Changing a minibinder against a transcriptional regulator

Target, a transcriptional regulator: MVERFEQKYEEWLKEKISEEKNHKRREILEKGLGHGTVEFLRKIWFPAVGNFDYLYPEWEVRDFNNGYRYLDLAYRPDDCMGCIEIQGYGPHARDLDVRRFKDLCWRHSLLALEGWTILPIAYLSIVDEPKQCQQLVLAFIGKFIAIDTPSQLSCVEAEIIRFGRRILRPFTPLEIATHLRISDRHARRILHRLVTSELLWVASGNERIRTYKIR

Starting binder: HPNFDTPEERQAVRSAMESYRFLMDFFAGLYREAYRKGGGDGNTKAARAARRNFRYFRSYYRQFEAVLQ

All structures and binding outcomes here came from computer prediction rather than measurement.

The first variant changed the binder's alanine 16 to tryptophan, glycine 38 to serine and glutamine 63 to alanine. Ala16 had rested against target His108 and Gln63 against target Phe101, while Gly38 had no lasting contact. The set was evaluated for its effect on predicted binding, and the call was strongly favorable, making it the template, the design on which further changes were built. Trp16 spread across target Cys105, His108, Ser109 and Ala112 and hydrogen bonded to Ser109. Ala63 still met Phe101, Ser38 stayed clear, and binder Ser59 and Tyr60 gained hydrogen bonds to the target backbone. The broad indole ring plausibly covered surface that alanine could not reach, though the three changes shared the credit.

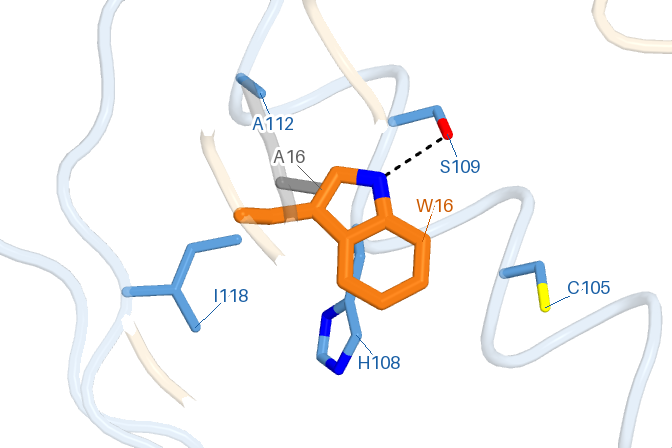
Alanine 16 to tryptophan near target Cys105, His108, Ser109 and Ala112, with the old side chain gray, the new one orange and target residues blue. Only one of the repeated predictions is pictured each time, with dashes for its possible hydrogen bonds; the text counts only contacts that most of the models share.

Next came histidine 1 to glutamine, at a binder loop residue that had only grazed target Lys102. Here was the deal with this variant: it was predicted to bind worse, so the template stayed. Gln1 lay against target Trp106, and binder Tyr60 picked up target Leu96. Those added contacts did not explain the decline.

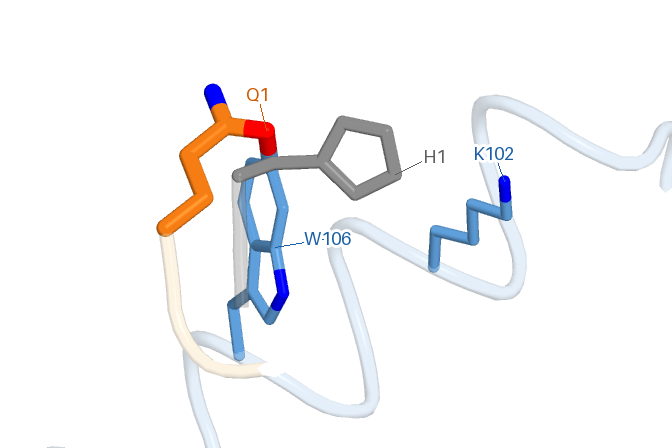
Histidine 1 to glutamine, with target Lys102 and Trp106.

Three changes were then made to the binder: phenylalanine 26 to asparagine, phenylalanine 27 to tryptophan and lysine 45 to tyrosine. Both phenylalanines had leaned on target Leu136, Phe26 also on Gln135, while Lys45 had brushed target Asp128 and Glu129. The predicted outcome was a steep decline, with no reliable binding arrangement. Making one ring polar and enlarging its neighbor may have spoiled the hydrophobic fit around Leu136, but no change was tested alone.

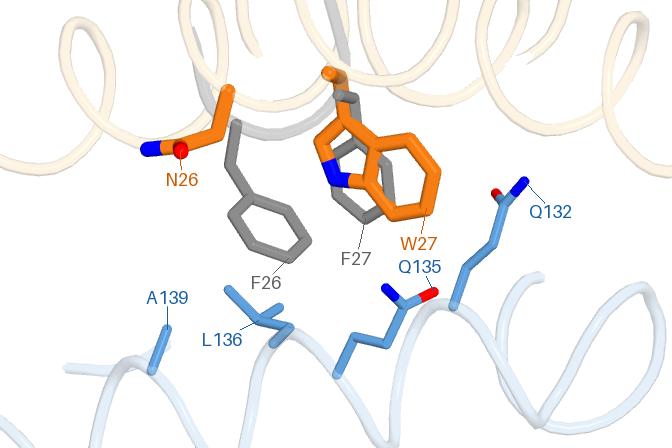
Phenylalanine 26 to asparagine and phenylalanine 27 to tryptophan, overlaid on the earlier design's pose beside target Gln135, Leu136 and Ala139.

Another variant took the binder's tyrosine 60 to valine and phenylalanine 64 to leucine. Tyr60 had hydrogen bonded to the backbone of target Gly90 and touched His92, Ala93 and Leu104, and binder Phe64 had covered target Phe101, Leu104 and Cys105. The pair severely compromised predicted affinity, and the binder could not be placed with confidence. Both replacements were hydrophobic, but they probably lacked the reach of the rings, and valine had no hydroxyl to offer.

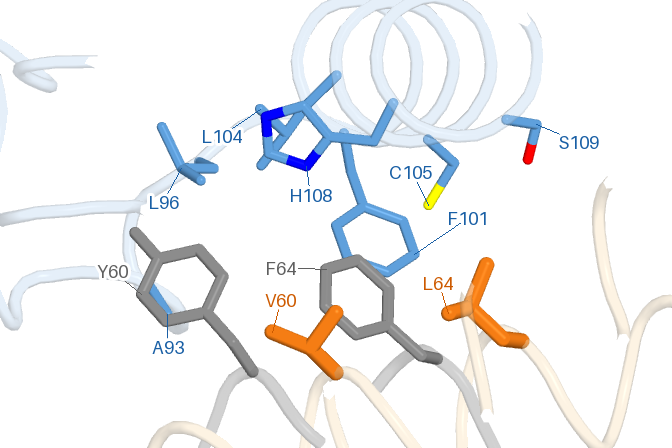
Tyrosine 60 to valine and phenylalanine 64 to leucine, with target Ala93, Phe101, Leu104 and Cys105.

The binder's proline 2, a loop residue lying against target Trp106, was changed to tyrosine. The call on predicted binding was unfavorable. Tyr2 touched the same tryptophan, so the contacts offered little explanation. Perhaps a bulky ring suited this loop less well than a compact side chain.

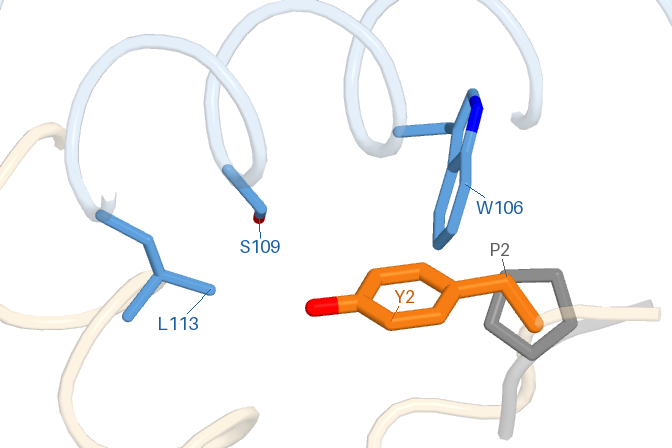
Proline 2 to tyrosine near target Trp106, Ser109 and Leu113, with the old binder overlaid on the new pose.

Then there was phenylalanine 57 to tyrosine, where the binder's second helix met target Pro120. This one was modelled as binding better and became the template. Tyr57 kept the Pro120 contact and added hydrogen bonds to the backbone of target Pro120 and Ala122. Since only a hydroxyl had been added, the likely reason was that it satisfied polar groups on the target strand without disturbing the ring's fit.

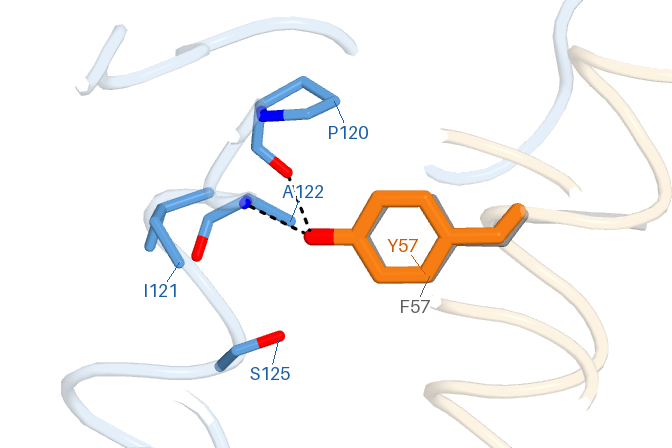
Phenylalanine 57 to tyrosine, with target Pro120, Ile121 and Ala122.

The binder next received glutamate 18 to aspartate, alanine 46 to glutamine and tyrosine 57 to arginine. Glu18 had no regular partner, Ala46 had made a backbone hydrogen bond with target Gln132, and Tyr57 had held target Pro120 and Ala122. The result was a large drop in predicted binding, and no dependable complex emerged. A flexible, charged arginine may have been a poor substitute for the tyrosine ring, although crowding by Gln46 could also have contributed.

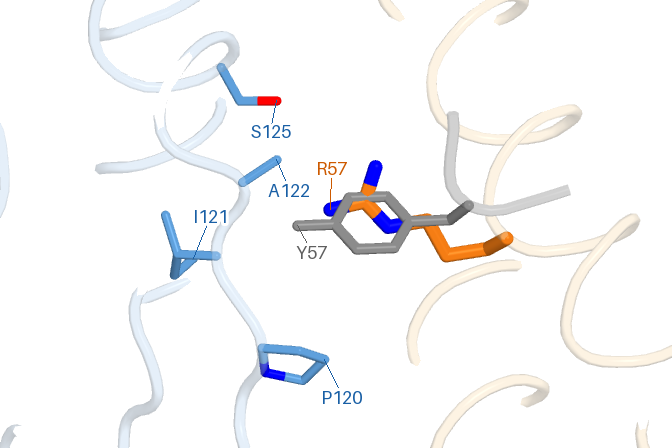
Tyrosine 57 to arginine, with target Pro120, Ile121 and Ala122.

A further variant combined glutamate 18 to isoleucine, phenylalanine 22 to tyrosine and phenylalanine 64 to leucine. Binder Glu18 had been free of steady contacts, Phe22 had touched target Leu136 and Lys143, and binder Phe64 had sat on target Phe101, Leu104 and Cys105. Together the changes sharply weakened computed affinity. Ile18 found no partner, Tyr22 kept only Leu136, and Leu64 kept only Cys105. Binder Trp16 also shifted toward target Ile118 and Pro120, losing Cys105 and its hydrogen bond to Ser109. Both variants carrying Leu64 had now fared badly, suggesting a need for the ring, though neither isolated it.

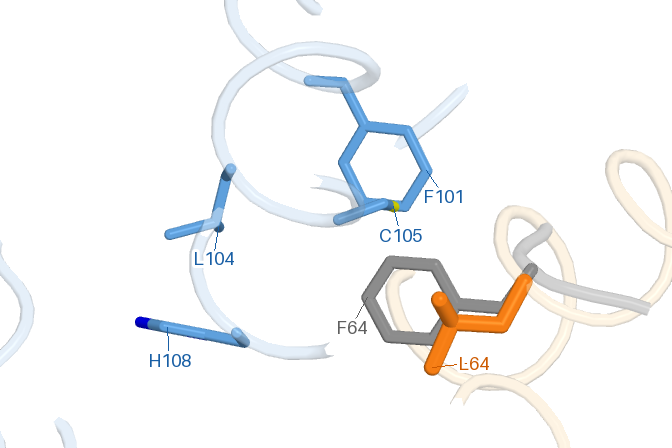
Phenylalanine 64 to leucine, with target Phe101, Leu104 and Cys105.

The binder's alanine 63, beside target Phe101, was returned to glutamine. Evaluated for predicted binding, this was judged strongly unfavorable, and the binder had no convincing placement. The starting design had accommodated glutamine, so the need for a small residue probably depended on the template's other changes. It did suggest that Ala63 had been more than a passenger in the first variant.

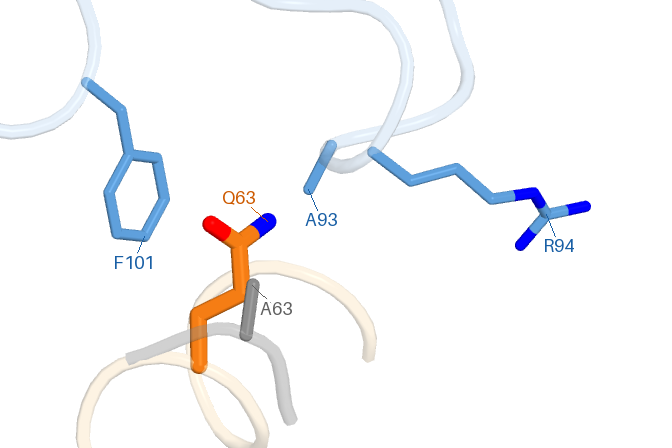
Alanine 63 to glutamine, overlaid on the earlier design's pose near target Ala93, Arg94 and Phe101.

Alanine 12 to histidine altered a spot on the binder's first helix that had nestled against target Ala112 and Leu113. The deal here was that the variant was expected to bind far worse, with no trustworthy pose. The helices likely approached too closely at this point to take a ring comfortably.

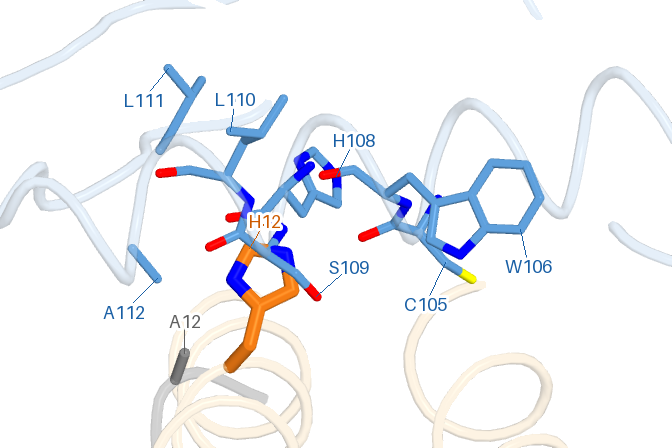
Alanine 12 to histidine, overlaid on the earlier design's pose by target Ser109 and Ala112.

The following changes to the binder were serine 15 to tryptophan, asparagine 53 to phenylalanine and tyrosine 56 to serine. Ser15 had skimmed target Ala112, Asn53 had hydrogen bonded to target Ser125, and Tyr56 had bonded to target Gln87 while contacting Gly90, Pro91 and Ala122. The computed outcome was a major decline, leaving the binder's position uncertain. Phenylalanine could not supply asparagine's hydrogen bond, and serine was probably too short to replace tyrosine, but the blame could not be divided among the three.

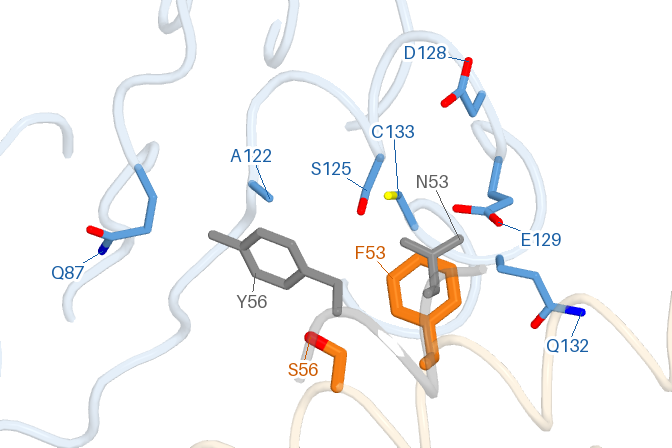
Asparagine 53 to phenylalanine and tyrosine 56 to serine, with target Gln87, Ala122 and Ser125.

Tryptophan 16 to glutamate replaced the binder ring that had spanned target Cys105, His108, Ser109 and Ala112 and bonded to Ser109. The change cut predicted affinity drastically. The binder adopted a different pose, in which Glu16 formed a salt bridge with target Lys131 and touched Arg162. Trp16 had apparently anchored the original arrangement, and a charge pair elsewhere did not make up for it.

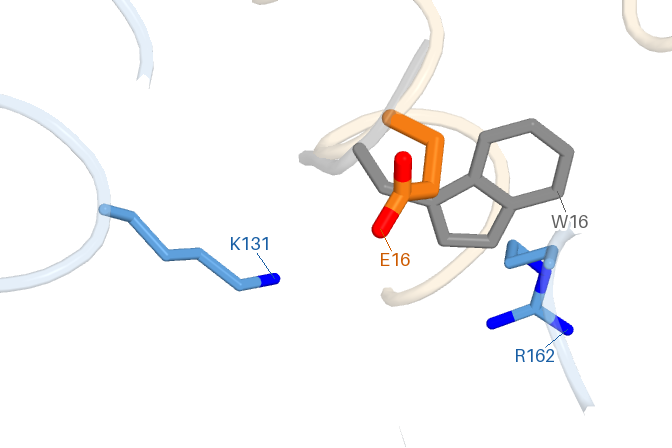
Tryptophan 16 to glutamate, with target Lys131 and Arg162 and the old binder overlaid on the new pose.

The binder's leucine 23 was changed to asparagine along with arginine 55 to aspartate. Leu23 had fitted among target Leu119, Pro120 and Leu136, whereas Arg55 had no stable contact. The call on modelled binding was favorable, and this became the template. Asn23 retained Leu136 and hydrogen bonded to the Pro120 backbone, while Asp55 stayed off the target. A compact amide may have suited this meeting of hydrophobic surface and open backbone, but the charge reversal at 55 could have helped too.

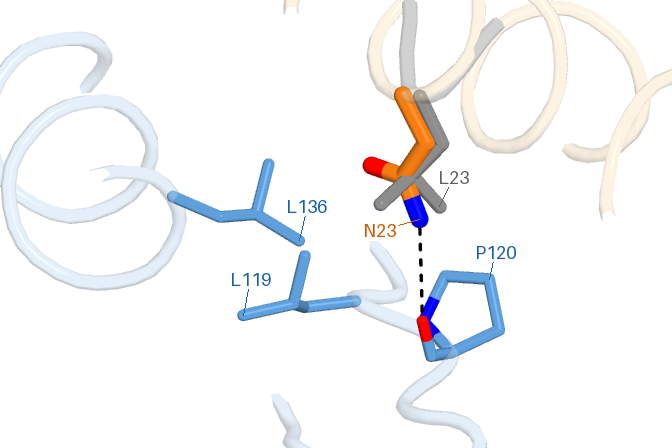
Leucine 23 to asparagine, with target Leu119, Pro120 and Leu136.

Proline 2 to valine was paired with asparagine 23 to arginine. Binder Pro2 had contacted the target's Phe64 and Trp106, and Asn23 had engaged target Pro120 and Leu136. This variant was predicted to bind much worse and yielded no credible complex. A long, charged arginine in the snug space at 23 seemed the likelier cause, although valine was not cleared.

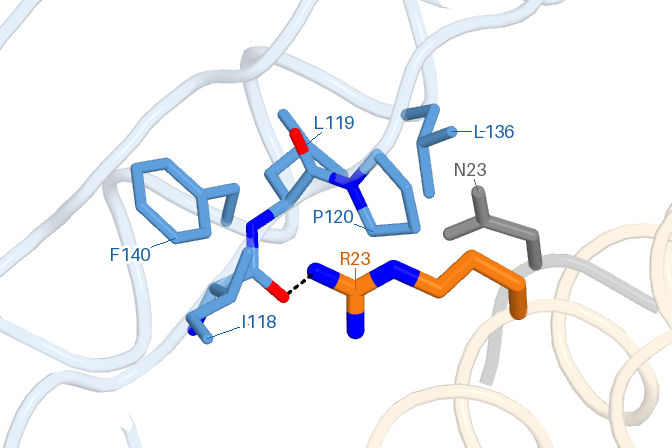
Asparagine 23 to arginine, with target Leu119, Pro120, Leu136 and Phe140.

The binder was also given glutamate 8 to threonine, alanine 12 to phenylalanine and tyrosine 20 to phenylalanine. Glu8 had just reached target Leu113, Ala12 had rested on it, and Tyr20 had hydrogen bonded to target Gln87 and His108 while lying against His108 and Pro120. The outcome was a large fall in predicted binding. Thr8 made no steady contact, while Phe12 touched the target's Phe64, Trp106, Ser109, Ala112 and Leu113. However, binder Trp16 lost target Cys105 and Ala112, and Phe20 met Gln87 and Pro120 without hydrogen bonds. Bulk at 12 may have displaced Trp16, and the missing hydroxyl at 20 may have added to the cost.

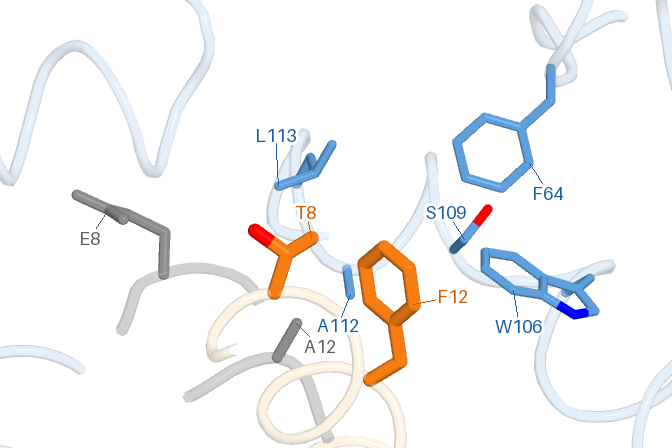
Alanine 12 to phenylalanine and glutamate 8 to threonine, with the target's Phe64, Trp106, Ser109, Ala112 and Leu113.

Proline 2 to isoleucine came with asparagine 23 to valine. Binder Pro2 had lain on the target's Phe64 and Trp106, and Asn23 had bonded to the target Pro120 backbone and touched Leu136. The pair left predicted affinity about where it was, so the template stayed. Ile2 kept both of proline's partners, and Val23 sat against Pro120 and Leu136 without the hydrogen bond. Unless the changes offset each other, compact size at 23 may have mattered more than that bond.

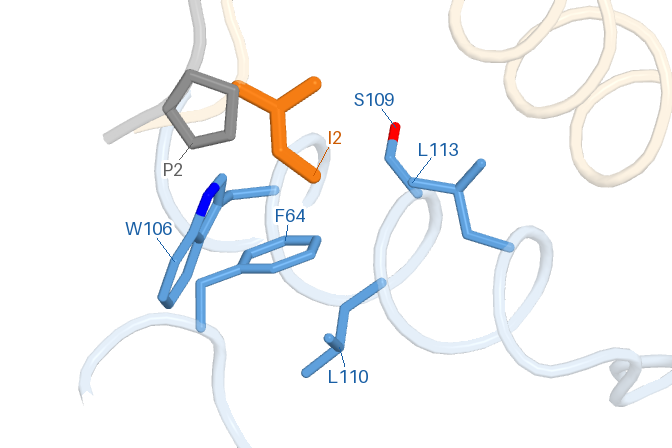
Proline 2 to isoleucine, with the target's Phe64, Trp106 and Leu113.

The best design overall was the template carrying Trp16, Asn23, Ser38, Asp55, Tyr57 and Ala63. It had a confidently modelled interface and was predicted to bind far better than the starting binder.

Final binder: HPNFDTPEERQAVRSWMESYRFNMDFFAGLYREAYRKSGGDGNTKAARAARRNFDYYRSYYRAFEAVLQ

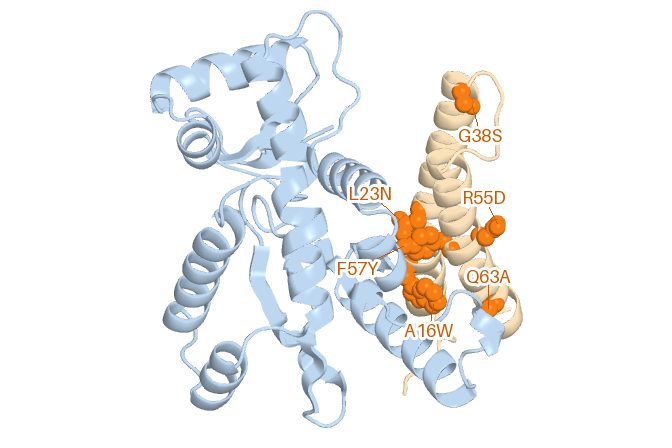
The final complex, with the target pale blue, the binder pale orange and side chains that differ from the start shown as orange spheres.

For this target, the predictions favored aromatic side chains on hydrophobic surfaces, with polar tips where a partner was available. The best-supported choices were binder Trp16 against the target helix at Cys105 to Ala112, binder Tyr57 reaching the backbone of target Pro120 and Ala122, and alanine at binder positions 12 and 63. Compact residues also appeared to suit binder position 23 (asparagine or valine) and position 2 (proline or isoleucine).

Evidence from combined changes favored keeping the binder's phenylalanines at 22, 26 and 27 around target Leu136 and at 64 against target Phe101, Leu104 and Cys105. It likewise favored the hydrogen bonds of binder Tyr20, Asn53, Tyr56 and Tyr60. The predictions argued against added bulk at 12 or 63, charged residues at 16, 23 or 57, and shrinking the aromatic anchors, and extra contacts alone were no guarantee of better predicted binding.